Changes to a minibinder against ClpS

The target is the ATP-dependent Clp protease adapter protein ClpS from Planctomycetota.

Target sequence: MWHPEIDETPLRAPLWLSYPDPPGEDPSPEIDRESSVALDEELEKLWKVVVWNDPVNLMSYVVYVLQRLFGYSLEEATELMLEVHNDGKSIVKITEQERGERYVTRLHSYGLQATMEKDN

Starting binder sequence: NKIKLYEKAFKKFAKELRKIPGLDPKENLLEALNILLRIIRKEARKQGEDLDDAIKFMRKIFKEFMKEFKKEKKEKKKKKKQ

Predicted structure:
Amino acid sequence: MWHPEIDETPLRAPLWLSYPDPPGEDPSPEIDRESSVALDEELEKLWKVVVWNDPVNLMSYVVYVLQRLFGYSLEEATELMLEVHNDGKSIVKITEQERGERYVTRLHSYGLQATMEKDN
Amino acid sequence: NKIKLYEKAFKKFAKELRKIPGLDPKENLLEALNILLRIIRKEARKQGEDLDDAIKFMRKIFKEFMKEFKKEKKEKKKKKKQ
Repeated sequence: MWHPEIDETPLRAPLWLSYPDPPGEDPSPEIDRESSVALDEELEKLWKVVVWNDPVNLMSYVVYVLQRLFGYSLEEATELMLEVHNDGKSIVKITEQERGERYVTRLHSYGLQATMEKDN
Repeated sequence: NKIKLYEKAFKKFAKELRKIPGLDPKENLLEALNILLRIIRKEARKQGEDLDDAIKFMRKIFKEFMKEFKKEKKEKKKKKKQ
């Protein structure tokens, strides 16, 4: 155990959210371009797995399925189930396309209504 | 509202990642992103923001965190070598 998690000031939010853009001025050139491009490419491949409310299924069953399929704790699965119940849907996982398709198929096999959608 | 959501999500994300020893968000991208999703969901609900709108900023939050995470690792590495 070498570094306590609390020895730094909290990370700041990016300042560009708080300031108007300066006209014609470049941002700091210290950006790691290779890491930024690779990260963008990975993020563009991602899909949201969505579970929809279904009055046929009991709340406890939805919790059970979420725990079974995703390995969520009881607390996490319950929070997602409450979103399904109260908001009509919940984004239960972000994943790549193939894995998302498998999740949706498995959710359907448990009798839940599920879709996947890209972040757009 | 979106600025406050972004700032809070960023800070909580950093805090949650530090709780998990050995988790490197560069090596465990999907796990880190799903932690961030959970945080954004809770913050959007608290602030009355639309979740779909809030998730649009997830990519930006994650990228900014990775910049700061790299800076922190470099500074800790230098301190250890001194």

All structures and binding effects described here are computed, and none is measured.

Step 1 is F10W+L37W+R41L. Basically, it pushes predicted binding downward. In the starting binder, F10 rests on target L11, and L37 on target I91 and I94. Binder R41 lies against target L80, forms a salt bridge with E83 and hydrogen-bonds to the I91 backbone. Leucine cannot make those polar bonds, and tryptophan may crowd the surface, but the variant has no reliable pose and no one change can be blamed. The start remains the parent sequence, the best design so far and the base for further changes.

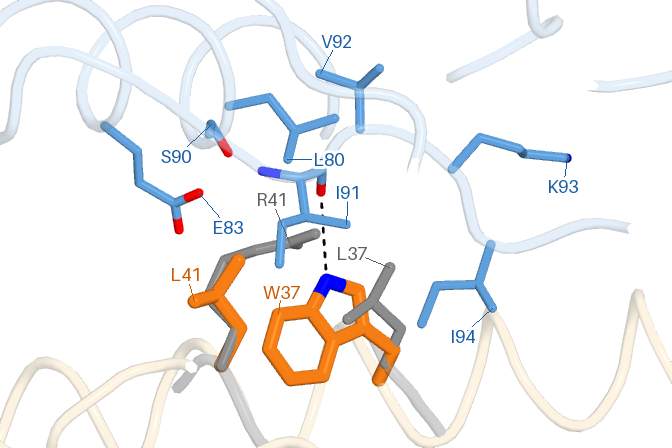
R41L and L37W near target L80, E83, I91 and I94, with old side chains gray, new ones orange and target residues blue. Dashes in these pictures mark polar contacts in a single prediction; the text follows the consensus of the predictions, so the two can differ.

Step 2 is L30V+R45H, both in helix 2. Predicted engagement of the target intensifies. Binder L30 touches target L46 and T95, whereas the shorter V30 sits on T95 and E96, and binder L29 takes over L46 as the pose shifts. H45 trades arginine's salt bridge with target D87 for a hydrogen bond to E83, and binder R41 gains contact with target E79. Either change may help seat the helix, and both enter the parent sequence.

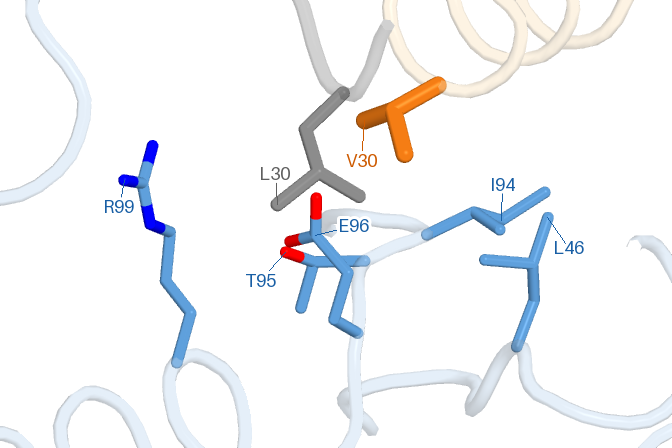
L30V beside target L46, T95 and E96.

Step 3 is V30Q+K74E. With these changes, the binder is predicted to hold the target less firmly. Q30 keeps valine's contacts with target T95 and E96, hydrogen-bonds to both and reaches L46. However, E74 loses lysine's salt bridge with target D32, binder R59 loses its hydrogen bond to the target L43 backbone, and binder K63 leaves L43. The new bonds apparently do not repay these losses, and the parent sequence stays.

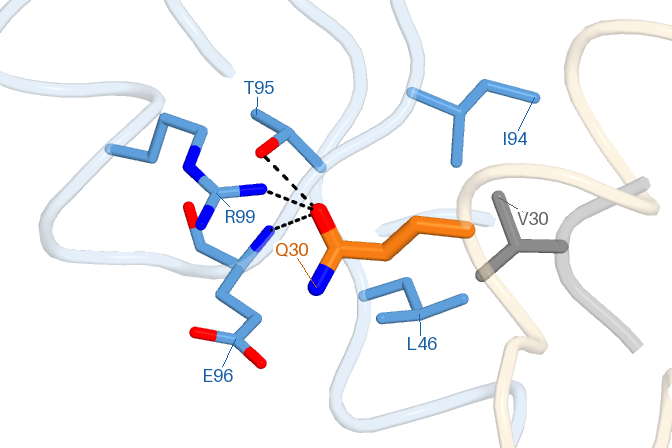
V30Q among target L46, T95 and E96.

Step 4 is P25V+V30T. The pair pushes modelled binding sharply downward. Binder loop position 25 has no lasting target contact either way. T30 only grazes target L46, I94 and T95, while binder L29 leaves target L46 and binder M58 leaves target I94, despite new contacts elsewhere. Threonine replaces a valine methyl with a hydroxyl, which may suit this site poorly, but losing proline could also loosen the loop. Neither change is kept.

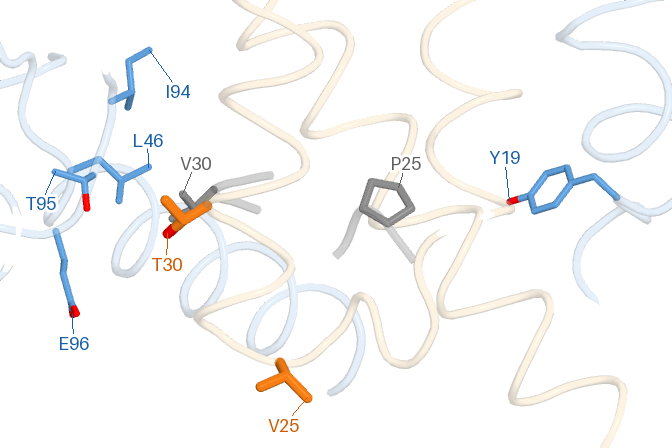
V30T and P25V with target Y19, L46, I94 and T95.

Step 5 is E7G+L29G. Predicted engagement by this variant wanes greatly. Binder E7 has no steady partner, but L29 nestles against target E42, L43 and L46. Glycine removes that hydrophobic side chain and tends to destabilize helices, either of which could explain why the variant cannot be placed with confidence. The pair is dropped.

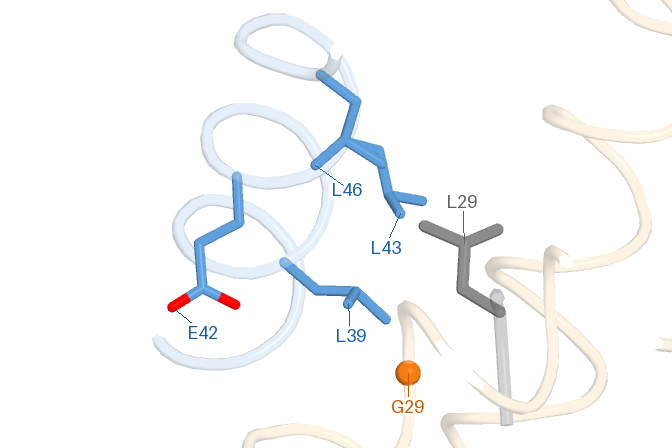
L29G facing target L39, E42, L43 and L46.

Step 6 is F10L+E68F. With this pair, the binder is expected to grip less firmly. Both binder positions move from target L11 to W16, and the shifted pose separates binder L29 from target L46. Hydrophobic contact with the tryptophan seems a poor exchange for what is lost, and the parent sequence stands.

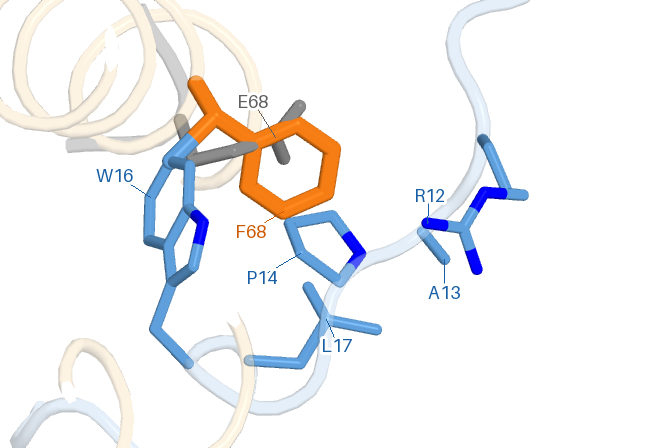
E68F near target P14, W16 and L17, with the old binder laid onto the new pose.

Step 7 is R41N+E72M+K73V. Basically, these changes drive predicted binding far downward. In the parent sequence, E72 only brushes target L11 and K73 has no regular partner, while R41 contacts target E79, L80, E83 and the I91 backbone. Short, neutral asparagine is unlikely to span that site, making R41N the likeliest cause, though there is no dependable pose to inspect. All three are discarded.

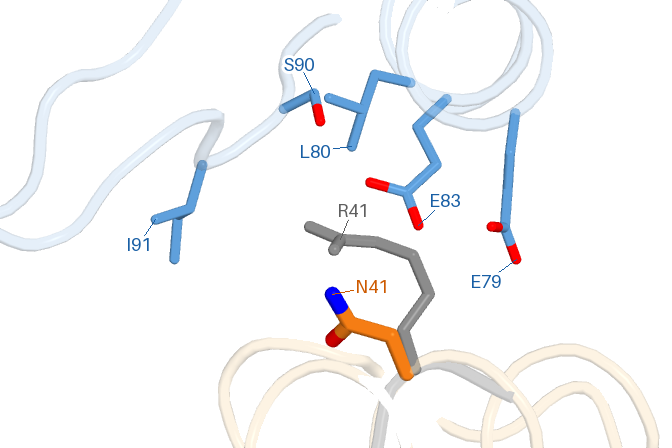
R41N near target E79, L80, E83 and I91, with the variant laid onto the earlier design's pose.

Step 8 is E7K+A9V+L33I. Modelled engagement of the target intensifies. Binder K7 reaches target L17, where glutamate has no steady contact, and position 9 stays out of the interface. In helix 2, position 33 moves from target L43 to I94, while binder F62 picks up L43. This may give a better fit across the hydrophobic patch, although the individual contributions are unresolved. All three join the parent sequence.

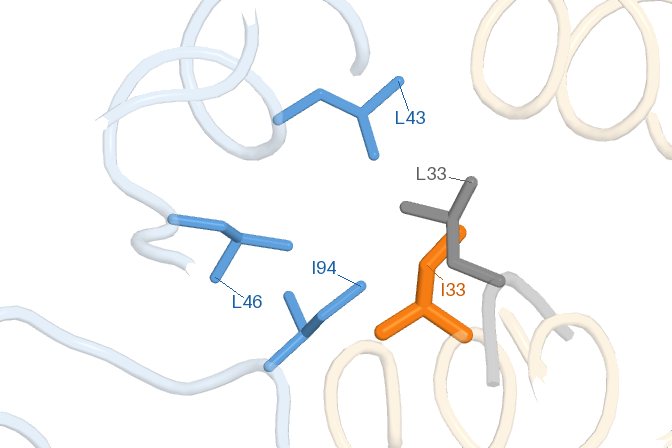
L33I with target L43, L46 and I94.

Step 9 is K11E+R41E+R59N. With these, the binder is predicted to hold on far less firmly. In the parent sequence, K11 touches target A13, R41 pairs with target E83, and R59 forms salt bridges with target E44 and D119 and a hydrogen bond to the L43 backbone. No trustworthy pose emerges for the variant. Stripping positive charge opposite an acidic surface is probably costly, and E41 may be repelled outright. The changes are rejected.

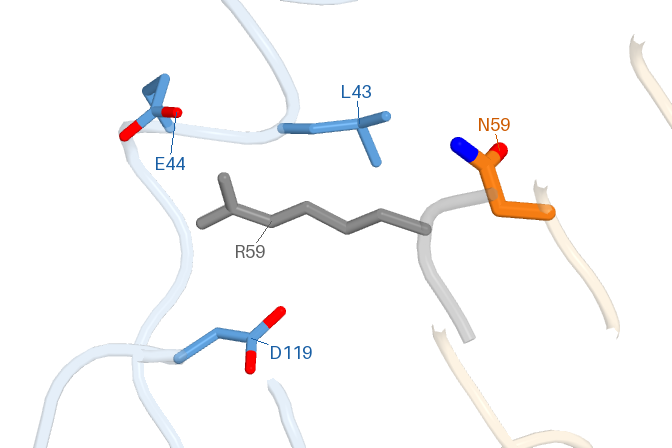
R59N near target L43, E44 and D119, with the variant laid onto the earlier design's pose.

Step 10 is F10D+L51A. It sends computed binding steeply downward. Binder F10, in helix 1, lies against target W16 in the parent sequence. D10 instead touches target P14 and L15 and hydrogen-bonds to the L15 and W16 backbone, in a different overall pose. Binder position 51 only skims target E83 in either form. Lost aromatic packing may be responsible, or alanine may leave a gap within the binder. Neither is carried forward.

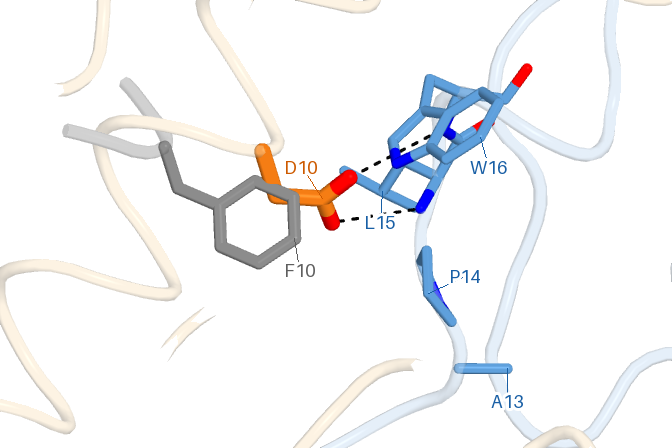
F10D beside target P14, L15 and W16.

Step 11 is K7E+H45R, restoring two starting residues. Predicted engagement persists about unchanged. Binder position 7 moves from target L17 to A13, and helix 1 gains other contacts nearby. R45 replaces histidine's hydrogen bond to target E83 with salt bridges to E79 and E83, but binder K42 loses its own bridge to E79. The gains and losses may cancel, and the parent sequence is retained.

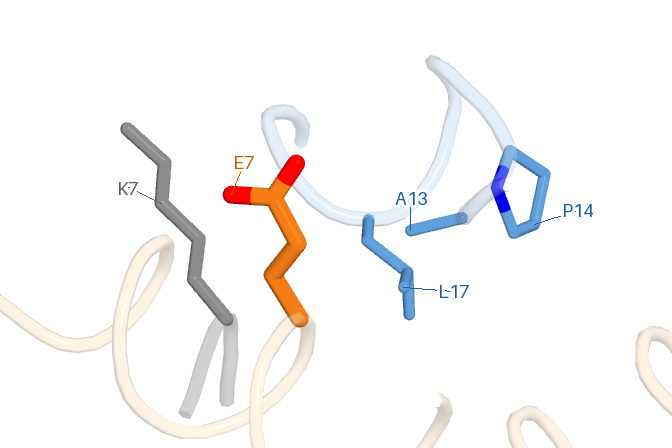
K7E with target A13, P14 and L17.

Step 12 is N34L+K73E. With this pair, the binder's predicted hold is much weaker. Binder N34 sits against target K93 and I94 and hydrogen-bonds to the I94 backbone, whereas K73 has no stable contact. Leucine's side chain cannot bond to that target strand, which plausibly explains the result, though the variant's pose is uncertain and the charge reversal may contribute. Both are dropped.

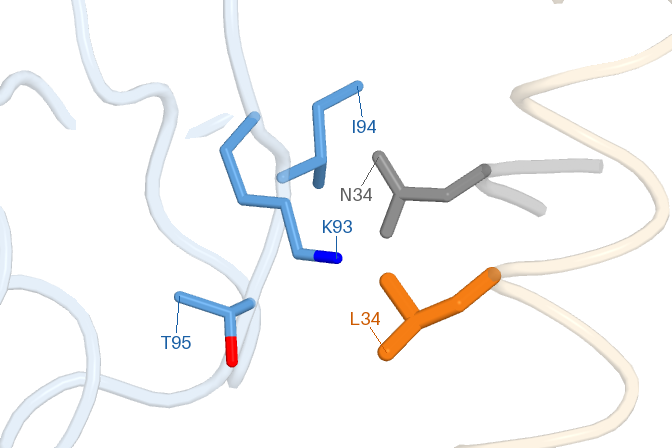
N34L against target K93, I94 and T95.

Step 13 is K11Q+G22Y+F65M. Basically, the set pushes predicted binding a long way down. Binder position 11 moves from target A13 to W2, position 65 exchanges a faint touch on target W16 for packing against L11, and loop position 22 stays unengaged. Binder L29 and M58 leave target L46 and I94 respectively, and binder K63 switches from target D40 to E44. The lost hydrophobic contacts may outweigh the new ones. The parent sequence stays.

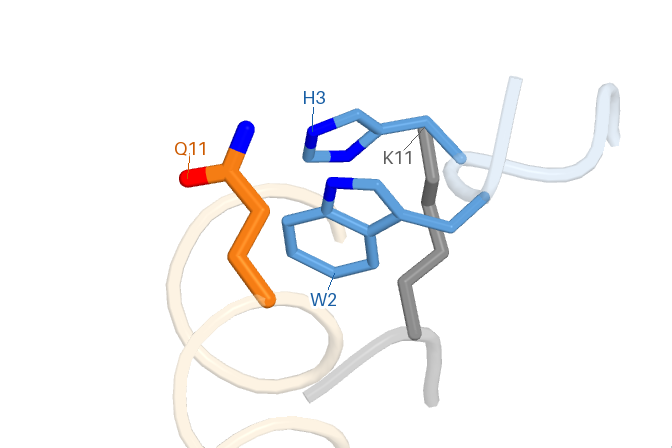
K11Q near target W2 and H3, with the old binder laid onto the new pose.

Step 14 is D52Y+E72F. Computed engagement remains much the same. In helix 3, Y52 gives up aspartate's salt bridge with target K89 and instead lies against K89 and I91. Binder position 72 has no persistent contact before or after. Aromatic packing may roughly substitute for the charge pair, but the changes are not adopted.

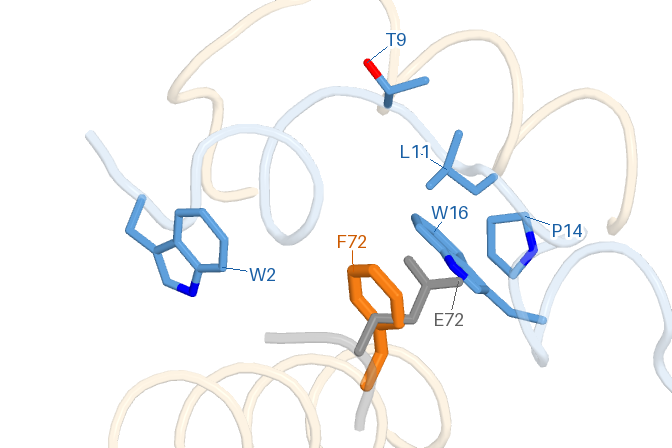
E72F with target W2, L11, P14 and W16.

Step 15 is G22M+E72H. With these changes, the modelled binder holds the target far less firmly. Neither position makes steady target contact in either form, and the shifted pose adds packing between binder R38 and target E76, so the contacts do not explain the drop. Since G22Y also belongs to a much poorer variant, the binder loop may need glycine's backbone freedom. The pair is set aside.

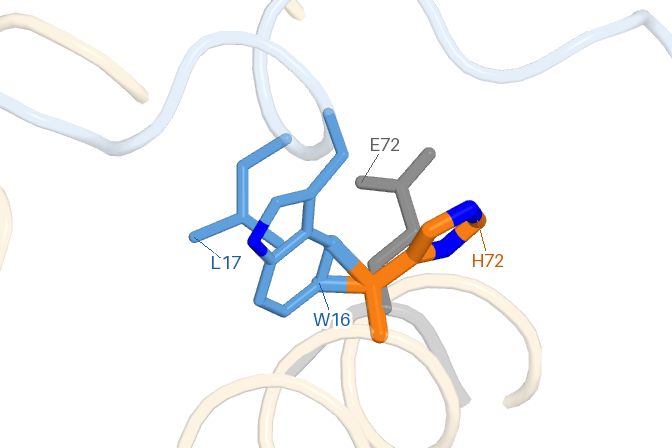
E72H with target W16 and L17, the old binder laid onto the new pose.

Step 16 is L51A+E64G, both in helix 3. The pair moves predicted binding downward. Binder L51 and E64 lose only glancing contacts with target E83 and W16 respectively, which explains little. Reduced internal packing or a helix weakened by glycine may matter more. The parent sequence is unchanged.

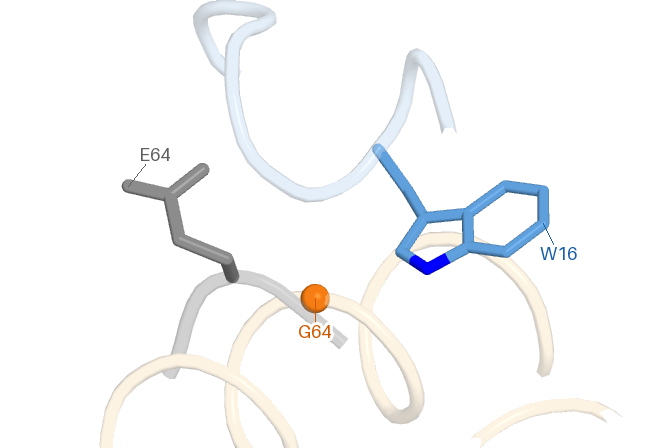
E64G near target W16.

Step 17 is I39V+L51M. Engagement by this variant is predicted to intensify. Binder position 39, in helix 2, has no settled target contact either way, and M51 just grazes target E83, as leucine does. In the shifted pose, binder H45 gains packing and a hydrogen bond with target E79. The benefit may be indirect, through an adjustment in how the binder's helices fit together. Both changes enter the parent sequence.

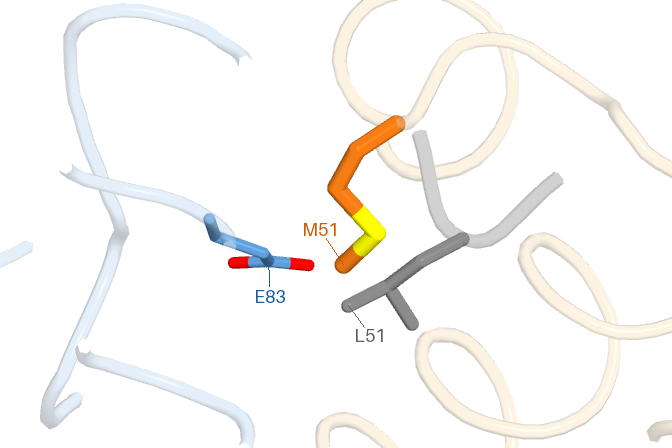
L51M near target E83.

Step 18 is L29I+H45R+K70E. With these, the binder is expected to hold the target less firmly. I29 keeps target E42 but loses L43 and L46. R45 forms salt bridges with target E83 and D87 in place of histidine's bonds to E79 and E83, and E70 loses lysine's hydrogen bond to target S35. Contacts gained with target W16 and D119 apparently do not compensate. Because H45R is tolerated in step 11, the other two changes are likelier causes. None is kept.

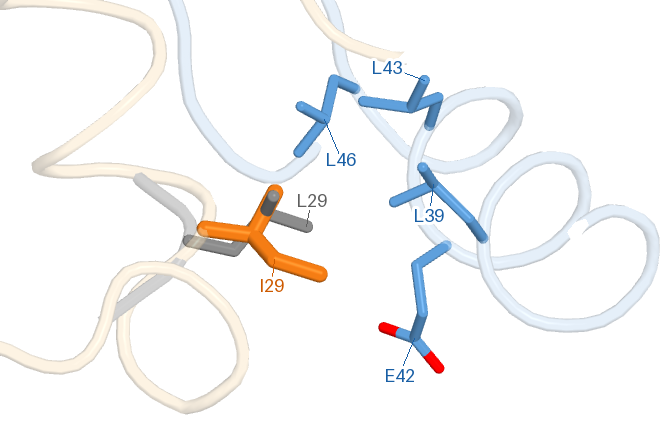
L29I facing target L39, E42, L43 and L46.

The best design overall comes from step 17. It carries E7K+A9V+L30V+L33I+I39V+R45H+L51M, has a confidently modelled interface and is predicted to bind far better than the start.

Final binder sequence: NKIKLYKKVFKKFAKELRKIPGLDPKENLVEAINILLRVIRKEAHKQGEDMDDAIKFMRKIFKEFMKEFKKEKKEKKKKKKQ

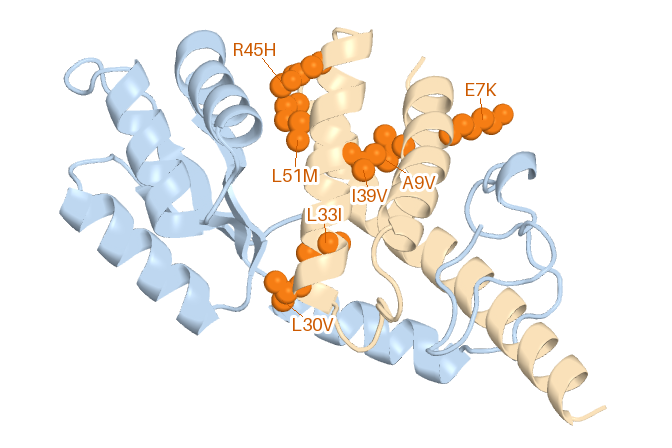
The whole final complex, with the target pale blue, the binder pale orange and side chains that differ from the start as orange spheres.

The predictions favor a binder whose helices 2 and 3 cover target L39, L43, L46, I91 and I94 with hydrophobic side chains, here binder L29, I33, L37, I55, M58, F62 and M66. They also favor a small nonpolar V30 against target T95 and E96, and an aromatic F10 against target W16.

Around that patch, the favored binder bonds to the target backbone through N34, R41 and R59, and meets target acids with basic residues: R38 to E76, R41 to E83, K42 to E79, R59 to E44 and K63 to D40. Binder position 45 suits histidine, with arginine sometimes tolerated, position 52 appears to accept aspartate or tyrosine, and position 51 fares better with leucine or methionine than alanine. Every step combines changes, so these preferences are inferences. On that basis, the predictions argue against replacing binder R41, N34 or loop G22, moving away from leucine at 29, making position 30 polar, placing glycine in helices or putting acidic residues opposite the target's own.